Fitting a nanobody to the AbiEi antitoxin

How do you cover a surface that is both greasy and polar? This site on the AbiEi antitoxin, a transcriptional regulator, mixed aromatic rings with amides, hydroxyls and exposed backbone. Covering the rings can pay, but polar groups buried along the way need new partners to replace water.

The target: MKLNKNEEWIISYLKGKDYVSPSVIGKTHSQAFGFSETHHSSWASPICLRLVKKGLLLRNDKGHYKLNEI

The starting nanobody: QVKLEESGGGLVQAGGSLRLSCAASGSVSSIFDVGWFRQAPGKEREFVADILWSGGGTYYADSVKGRFTIYRDNYKNTVYLQMNSLKPEDTAVYYCNARDLDEPVQYWGQGTQVTVSS

Structures and outcomes here were all computed predictions, with nothing measured. Numbering is sequential along each chain, not by an antibody scheme. Mutations were always in the binder, and each design was built on and compared with the best so far, the incumbent.

Design 1 made Leu101Ile and Pro104Ala in CDR3. Leu101 had rested on the target's Trp43, Pro46 and Ile47, its backbone bonded to Asn6, and Pro104 on Lys5 and Phe33. Affinity was estimated to be far below the incumbent's. No reliable pose emerged, perhaps because losing proline loosened the loop.

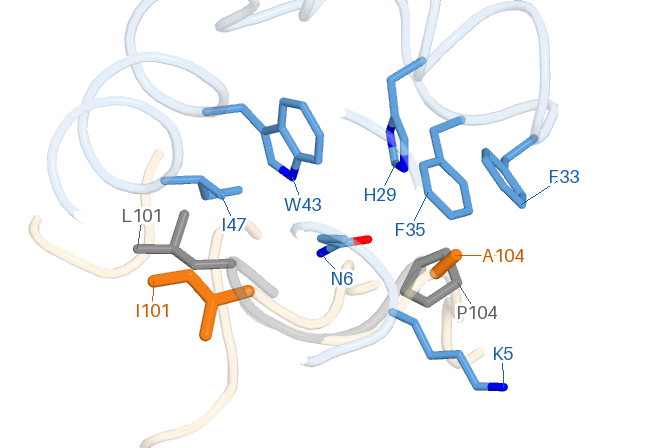
Leu101Ile and Pro104Ala near the target's Lys5, Phe33 and Trp43, with old side chains gray, new ones orange and target residues blue. The close-ups each come from a single predicted structure, whose polar contacts are dashed; only those that persist from model to model count as bonds in the text.

Design 2 combined Asp102Ser, Glu103Asp and Pro104Ala. All three originals had touched the target's Lys5, and Asp102 also bonded to Asn4 and formed a salt bridge with Arg50. On this prediction, binding would be much weaker. Docking was uncertain, and no single mutation could be blamed.

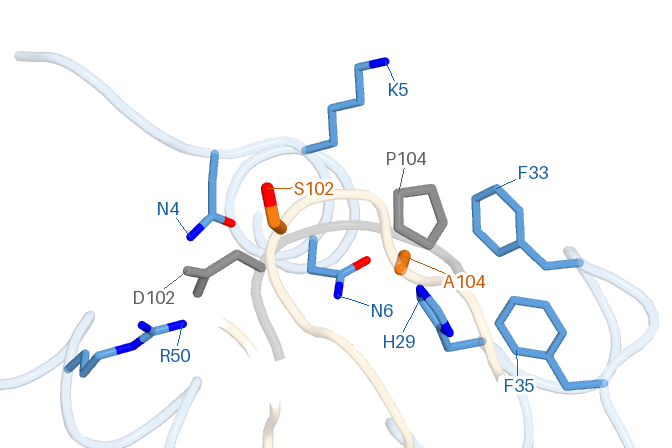
Pro104Ala and Asp102Ser overlaid on the earlier pose, near the target's Asn4, Lys5 and Arg50.

Design 3 paired Asp33Asn in CDR1 with Tyr59His in CDR2. Asp33 had hydrogen-bonded to the target's Ser42 and Trp43 backbone, while Tyr59 lay against His39 and Ser42. The model said this likely enhanced binding, making it the incumbent. The binder shifted: Asn33 only grazed the target, His59 met Thr38, and the binder's Phe32 settled onto His39, Ser42 and Trp43. That aromatic cover may have outweighed the lost hydrogen bonds.

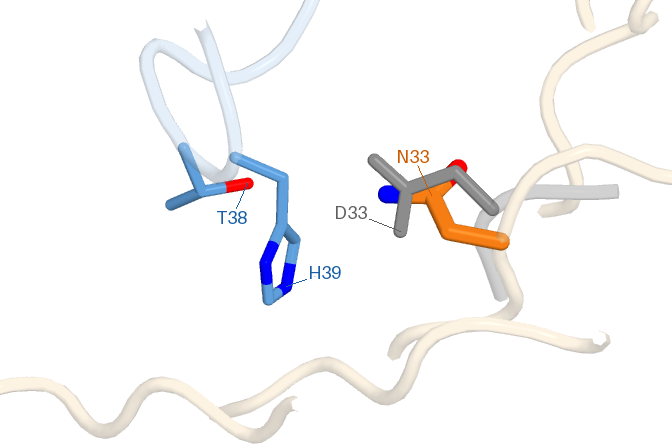
Asp33Asn near the target's Thr38 and His39, with the old binder overlaid on the new pose.

Design 4 tried Gly57Met in CDR2 with Leu101Phe. Gly57 had skimmed the target's His39, and Leu101 by now kept only its backbone bond to Asn6. Estimated affinity stayed close to that of the incumbent, which remained. Met57 reached His39 and Phe101 covered Trp43, Pro46 and Ile47, but the binder's Asp102 lost its backbone bond to the target's Lys5. Gains and losses may have cancelled.

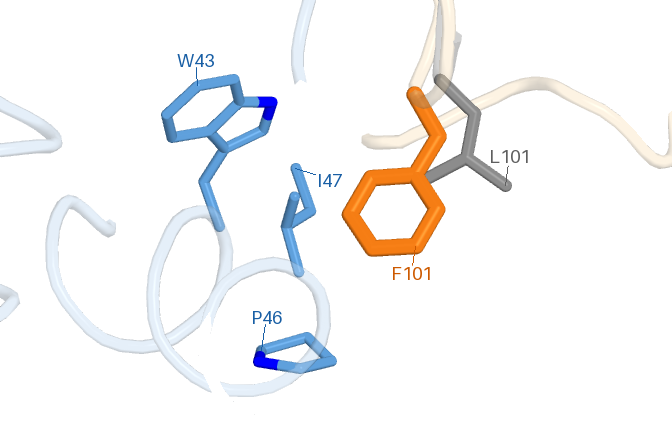
Leu101Phe beside the target's Trp43, Pro46 and Ile47.

Design 5 made Leu52Ile in CDR2 and Pro104Gly. Leu52 had leaned on the target's His39 and Ser42, and Pro104 on Lys5 and Phe33. Binding was predicted to be far weaker. The model found no convincing arrangement, possibly because glycine freed a backbone that proline had restrained.

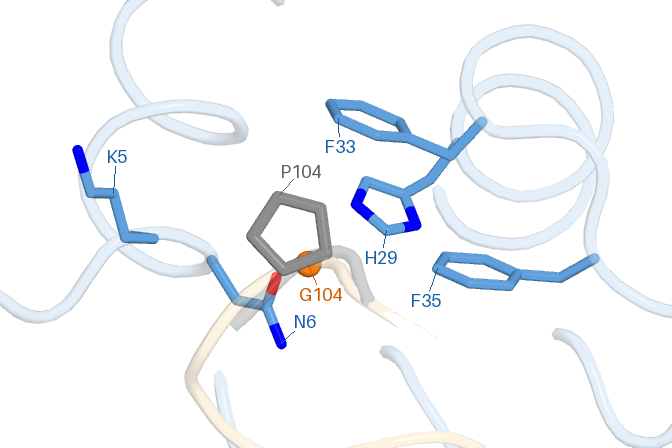
Pro104Gly near the target's Lys5 and Phe33.

Design 6 combined Ser30Arg in CDR1 with Asp102Phe. The binder's Ser30 had no lasting contact, while Asp102 bonded to the target's Asn4 and to the backbone at Lys5 and Asn6. According to the model, binding likely improved, and both mutations were kept. Phe102 lay on Asn4 and retained the backbone bonds, while Arg30 stayed clear of the target. A ring may have been cheaper to bury than a charge, though the two mutations were never separated.

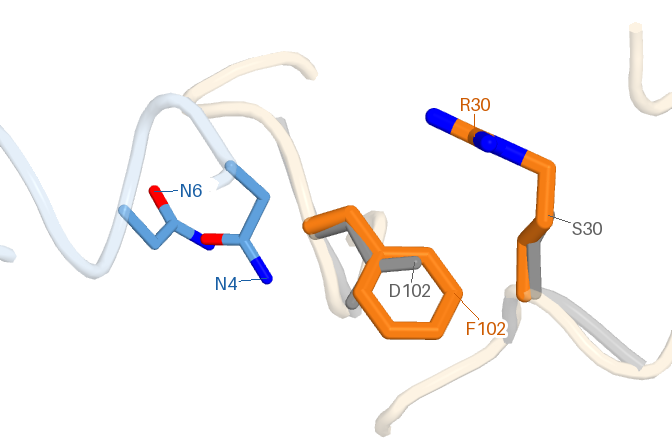
Asp102Phe and Ser30Arg, with the target's Asn4 and Asn6.

Design 7 introduced Leu52Gln and Pro104Ile, replacing side chains that met the target's His39 and Ser42, and Lys5 and Phe33, respectively. Estimated affinity fell far below the incumbent's. No trustworthy pose appeared, hinting that greasy bulk could not substitute for proline, although Gln52 could equally have been responsible.

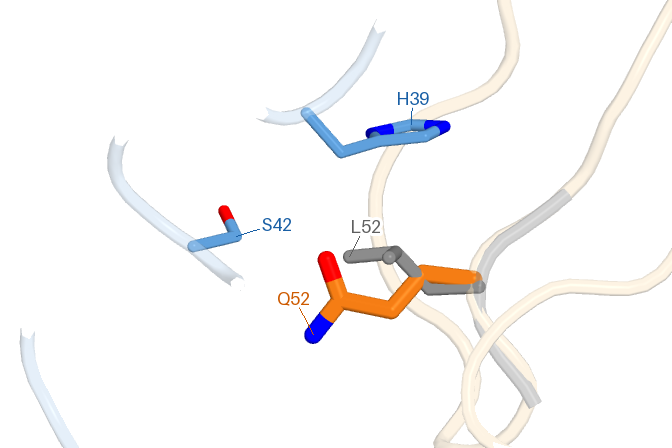
Leu52Gln overlaid on the earlier pose, by the target's His39 and Ser42.

Design 8 changed CDR2 with Leu52Tyr, Gly57Leu and Thr58His. Leu52 had sat on the target's His39 and Ser42, while the other two brushed His39. On this prediction, binding would weaken greatly. Tyr52 bonded to the Ser42 backbone but left His39, and the binder's Phe32 lost its contact with Ser42. The larger ring may have crowded this patch.

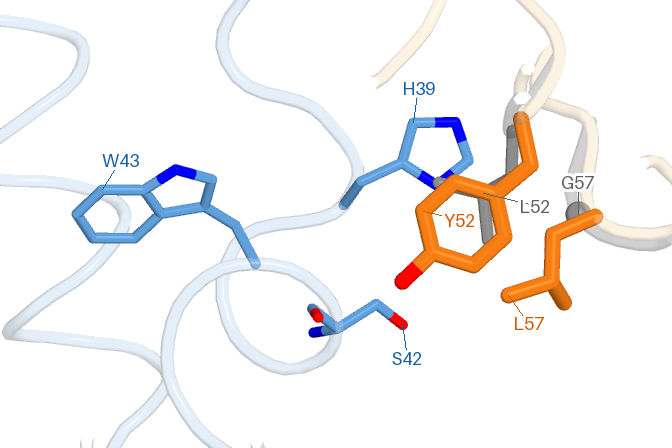
Leu52Tyr and Gly57Leu near the target's His39, Ser42 and Trp43.

Design 9 brought together His59Tyr, Leu101His and, also in CDR3, Val105Lys. His59 had contacted the target's Thr38 and His39, Leu101 held Asn6 through its backbone, and Val105 grazed Phe35. The model said binding likely strengthened, and all three were carried forward. Tyr59 kept Thr38 and Lys105 stayed peripheral, while His101 lay on Trp43 and Ile47 and bonded to the Trp43 backbone. The binder's Glu103 also regained a backbone bond to the target's Asn6. Histidine's ability to pack and hydrogen-bond at once was a plausible, though not isolated, cause.

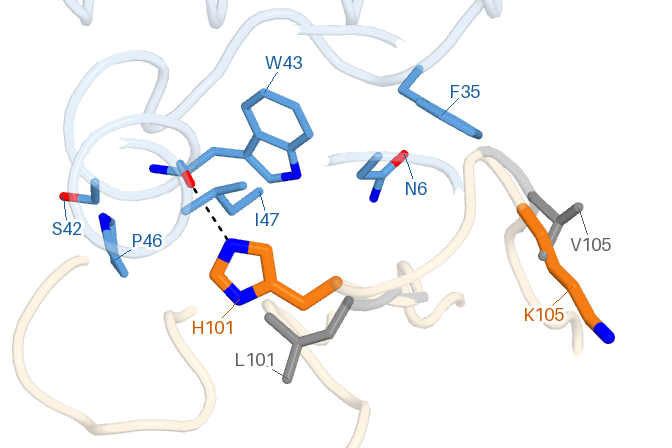
Leu101His and Val105Lys near the target's Phe35, Trp43 and Ile47.

Design 10 paired Gly57Arg with Arg99Gly in CDR3. Gly57 had hardly met the target's His39, whereas Arg99 bonded to His29 and Ser30 and lay against Phe35 and Trp43. Affinity was estimated to be much lower than the incumbent's. No dependable pose remained, probably because glycine offered neither arginine's polar tip nor its packing surface.

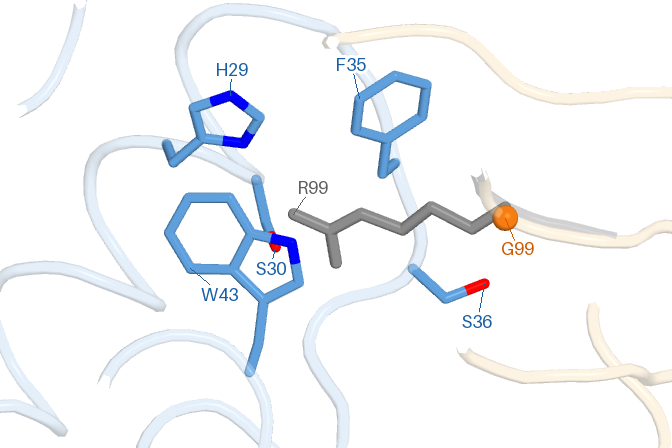
Arg99Gly overlaid on the earlier pose, among the target's His29, Ser30, Phe35 and Trp43.

Design 11 made Phe102Ser, Glu103Gln and Gln106Met in CDR3, where the originals had rested on the target's Asn4, Lys5 and Phe35, respectively. Predicted binding was far weaker. The complex could not be placed with confidence; losing both a ring and a negative charge near the target's Lys5 may have contributed.

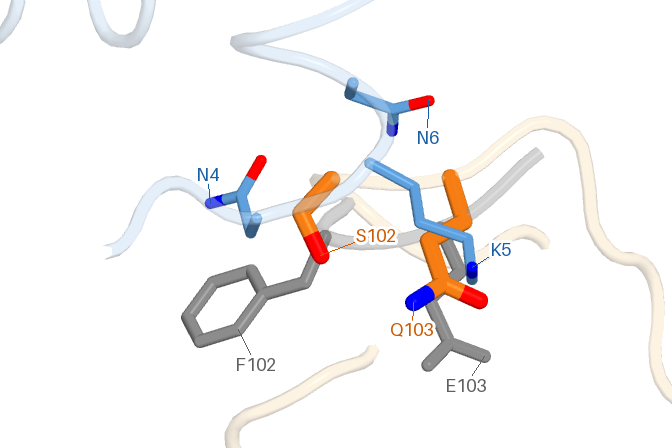
Phe102Ser and Glu103Gln overlaid on the earlier pose, by the target's Asn4, Lys5 and Asn6.

Design 12 combined Asn33Thr with Asp50Asn in CDR2. Asn33 had only brushed the target's Thr38 and His39, while Asp50 hydrogen-bonded to both. From what the model said, binding likely diminished sharply. The pose was unresolved, perhaps because an amide is a poorer hydrogen-bond acceptor than a carboxylate.

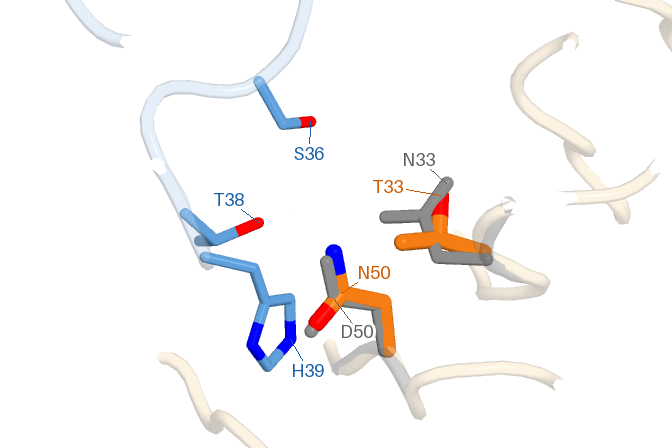
Asp50Asn and Asn33Thr overlaid on the earlier pose, near the target's Thr38 and His39.

Design 13 tried Phe32Val, Arg99Lys and Asp100Gly. Phe32 had covered the target's His39, Ser42 and Trp43, Arg99 bonded to His29 and Ser30, and Asp100 skimmed Asn6. Estimated affinity was far below the incumbent's, with no credible pose. Lysine kept the charge but lacked arginine's flat, many-donor head, although the missing Phe32 ring could also explain the result.

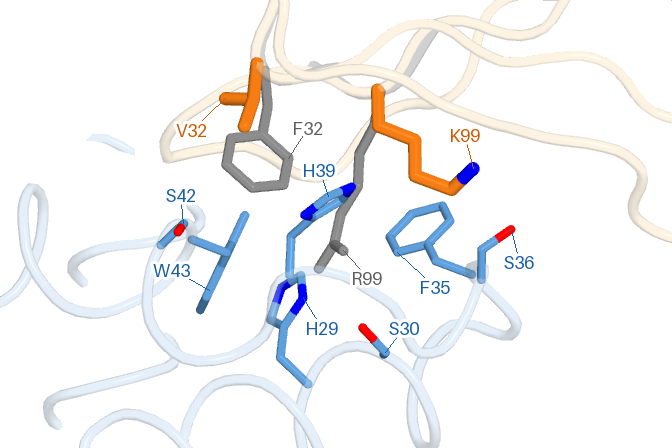
Arg99Lys and Phe32Val overlaid on the earlier pose, near the target's His29, Ser30, His39 and Trp43.

Design 14 made Tyr59Trp and Gln106Met, at positions touching the target's Thr38 and Phe35, respectively. On this prediction, binding would be weaker. Both replacements kept those partners, and the binder's Glu103 lost its backbone bond to the target's Asn6. The contacts explained little beyond that.

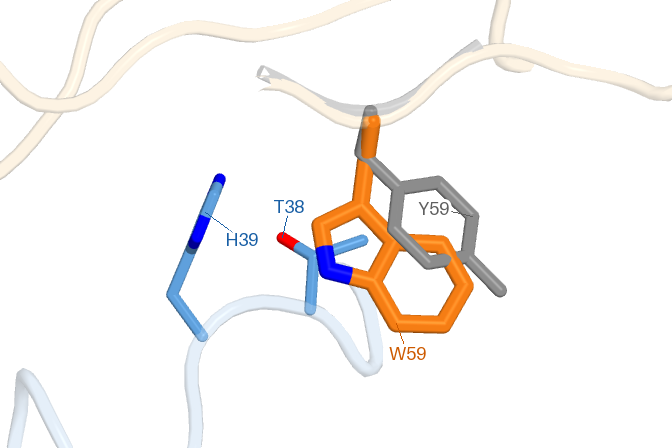
Tyr59Trp beside the target's Thr38 and His39.

Design 15 combined Arg99Ser, Phe102Gln and Lys105Phe. Arg99 had bridged the target's His29, Ser30, Phe35 and Trp43, Phe102 lay on Asn4, and Lys105 grazed Phe35. The model said binding likely fell steeply. The pose moved and Ser99 held no lasting contact, while Gln102 and Phe105 kept their predecessors' partners, making the missing arginine the leading suspect.

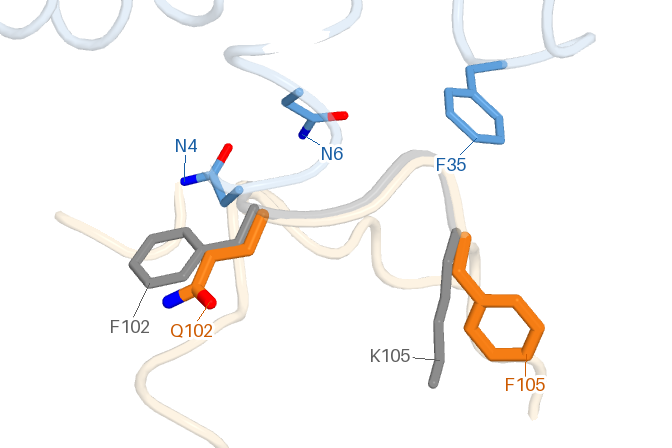
Phe102Gln and Lys105Phe, with the target's Asn4, Asn6 and Phe35.

Design 16 introduced Gly57Leu, Glu103Met and Lys105Arg. Glu103 had lain along the target's Lys5, its backbone bonded to Asn6, while Gly57 and Lys105 skimmed His39 and Phe35. Affinity was estimated to be lower than the incumbent's. Leu57 reached His39, but Met103 lost the Asn6 bond and the binder's Leu52 left the target's Ser42. The added packing apparently did not compensate.

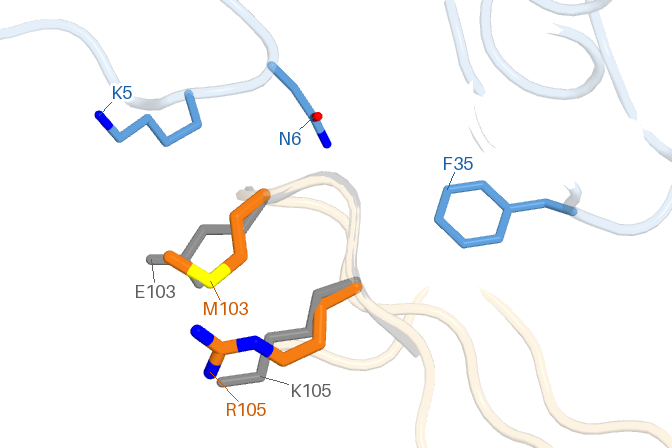
Glu103Met and Lys105Arg near the target's Lys5, Asn6 and Phe35.

Design 17 paired Leu52Thr with Asp100Glu. Leu52 had touched the target's His39 and Ser42, and Asp100 only brushed Asn6. Predicted binding was much weaker. Thr52 kept His39 alone, and the binder's His101 let go of the target's Trp43 while Glu103 lost its bond to Asn6. Either mutation may have unsettled CDR3.

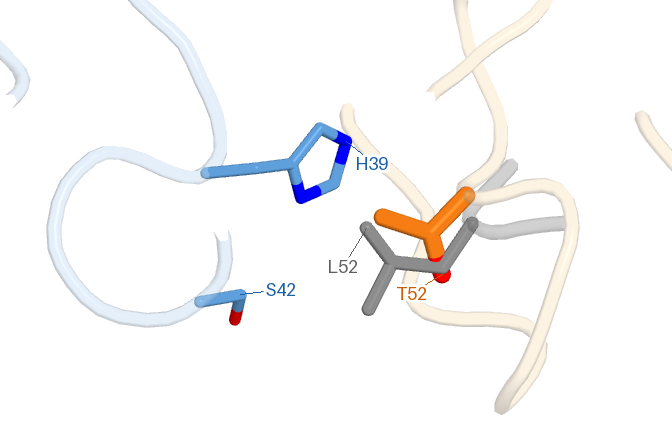
Leu52Thr beside the target's His39 and Ser42.

Design 9 was the best overall, with a confidently modelled interface and far better predicted binding than the start. It carried Ser30Arg, Asp33Asn, Leu101His, Asp102Phe and Val105Lys, with Tyr59 restored.

Its sequence: QVKLEESGGGLVQAGGSLRLSCAASGSVSRIFNVGWFRQAPGKEREFVADILWSGGGTYYADSVKGRFTIYRDNYKNTVYLQMNSLKPEDTAVYYCNARDHFEPKQYWGQGTQVTVSS

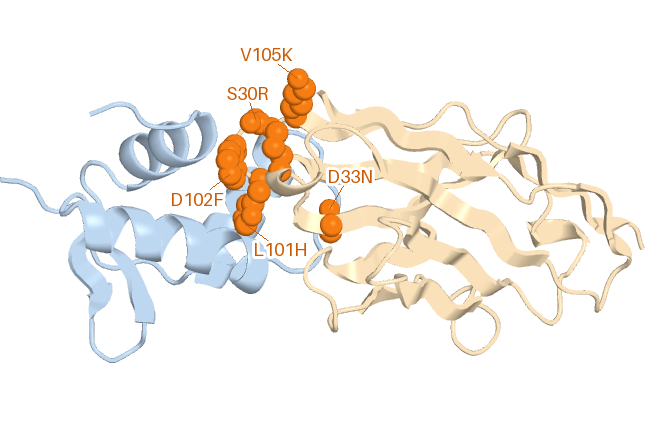
The final complex, with the target pale blue, the binder pale orange and side chains that differ from the start as orange spheres.

The predictions favored a CDR3 with arginine at 99, bonding to the target's His29 and Ser30 while lying on Phe35 and Trp43, and a polar ring at 101 against Trp43 and Ile47. They favored phenylalanine at 102 and glutamate at 103, with backbones bonded to the start of the target's Lys5–Asn6 helix, followed by proline at 104 against Lys5 and Phe33. Around the target's Thr38, His39 and Ser42, they favored the binder's aromatic Phe32 and Tyr59, acidic Asp50 and medium-sized, greasy Leu52.

Extra bulk at binder position 57 brought no predicted gain, and every design replacing Leu52, Arg99 or Pro104 fared far worse. Mutations always came in groups, so individual blame remained an inference, but the predictions favored leaving those three alone and avoiding changes that disturbed CDR3's backbone bonds.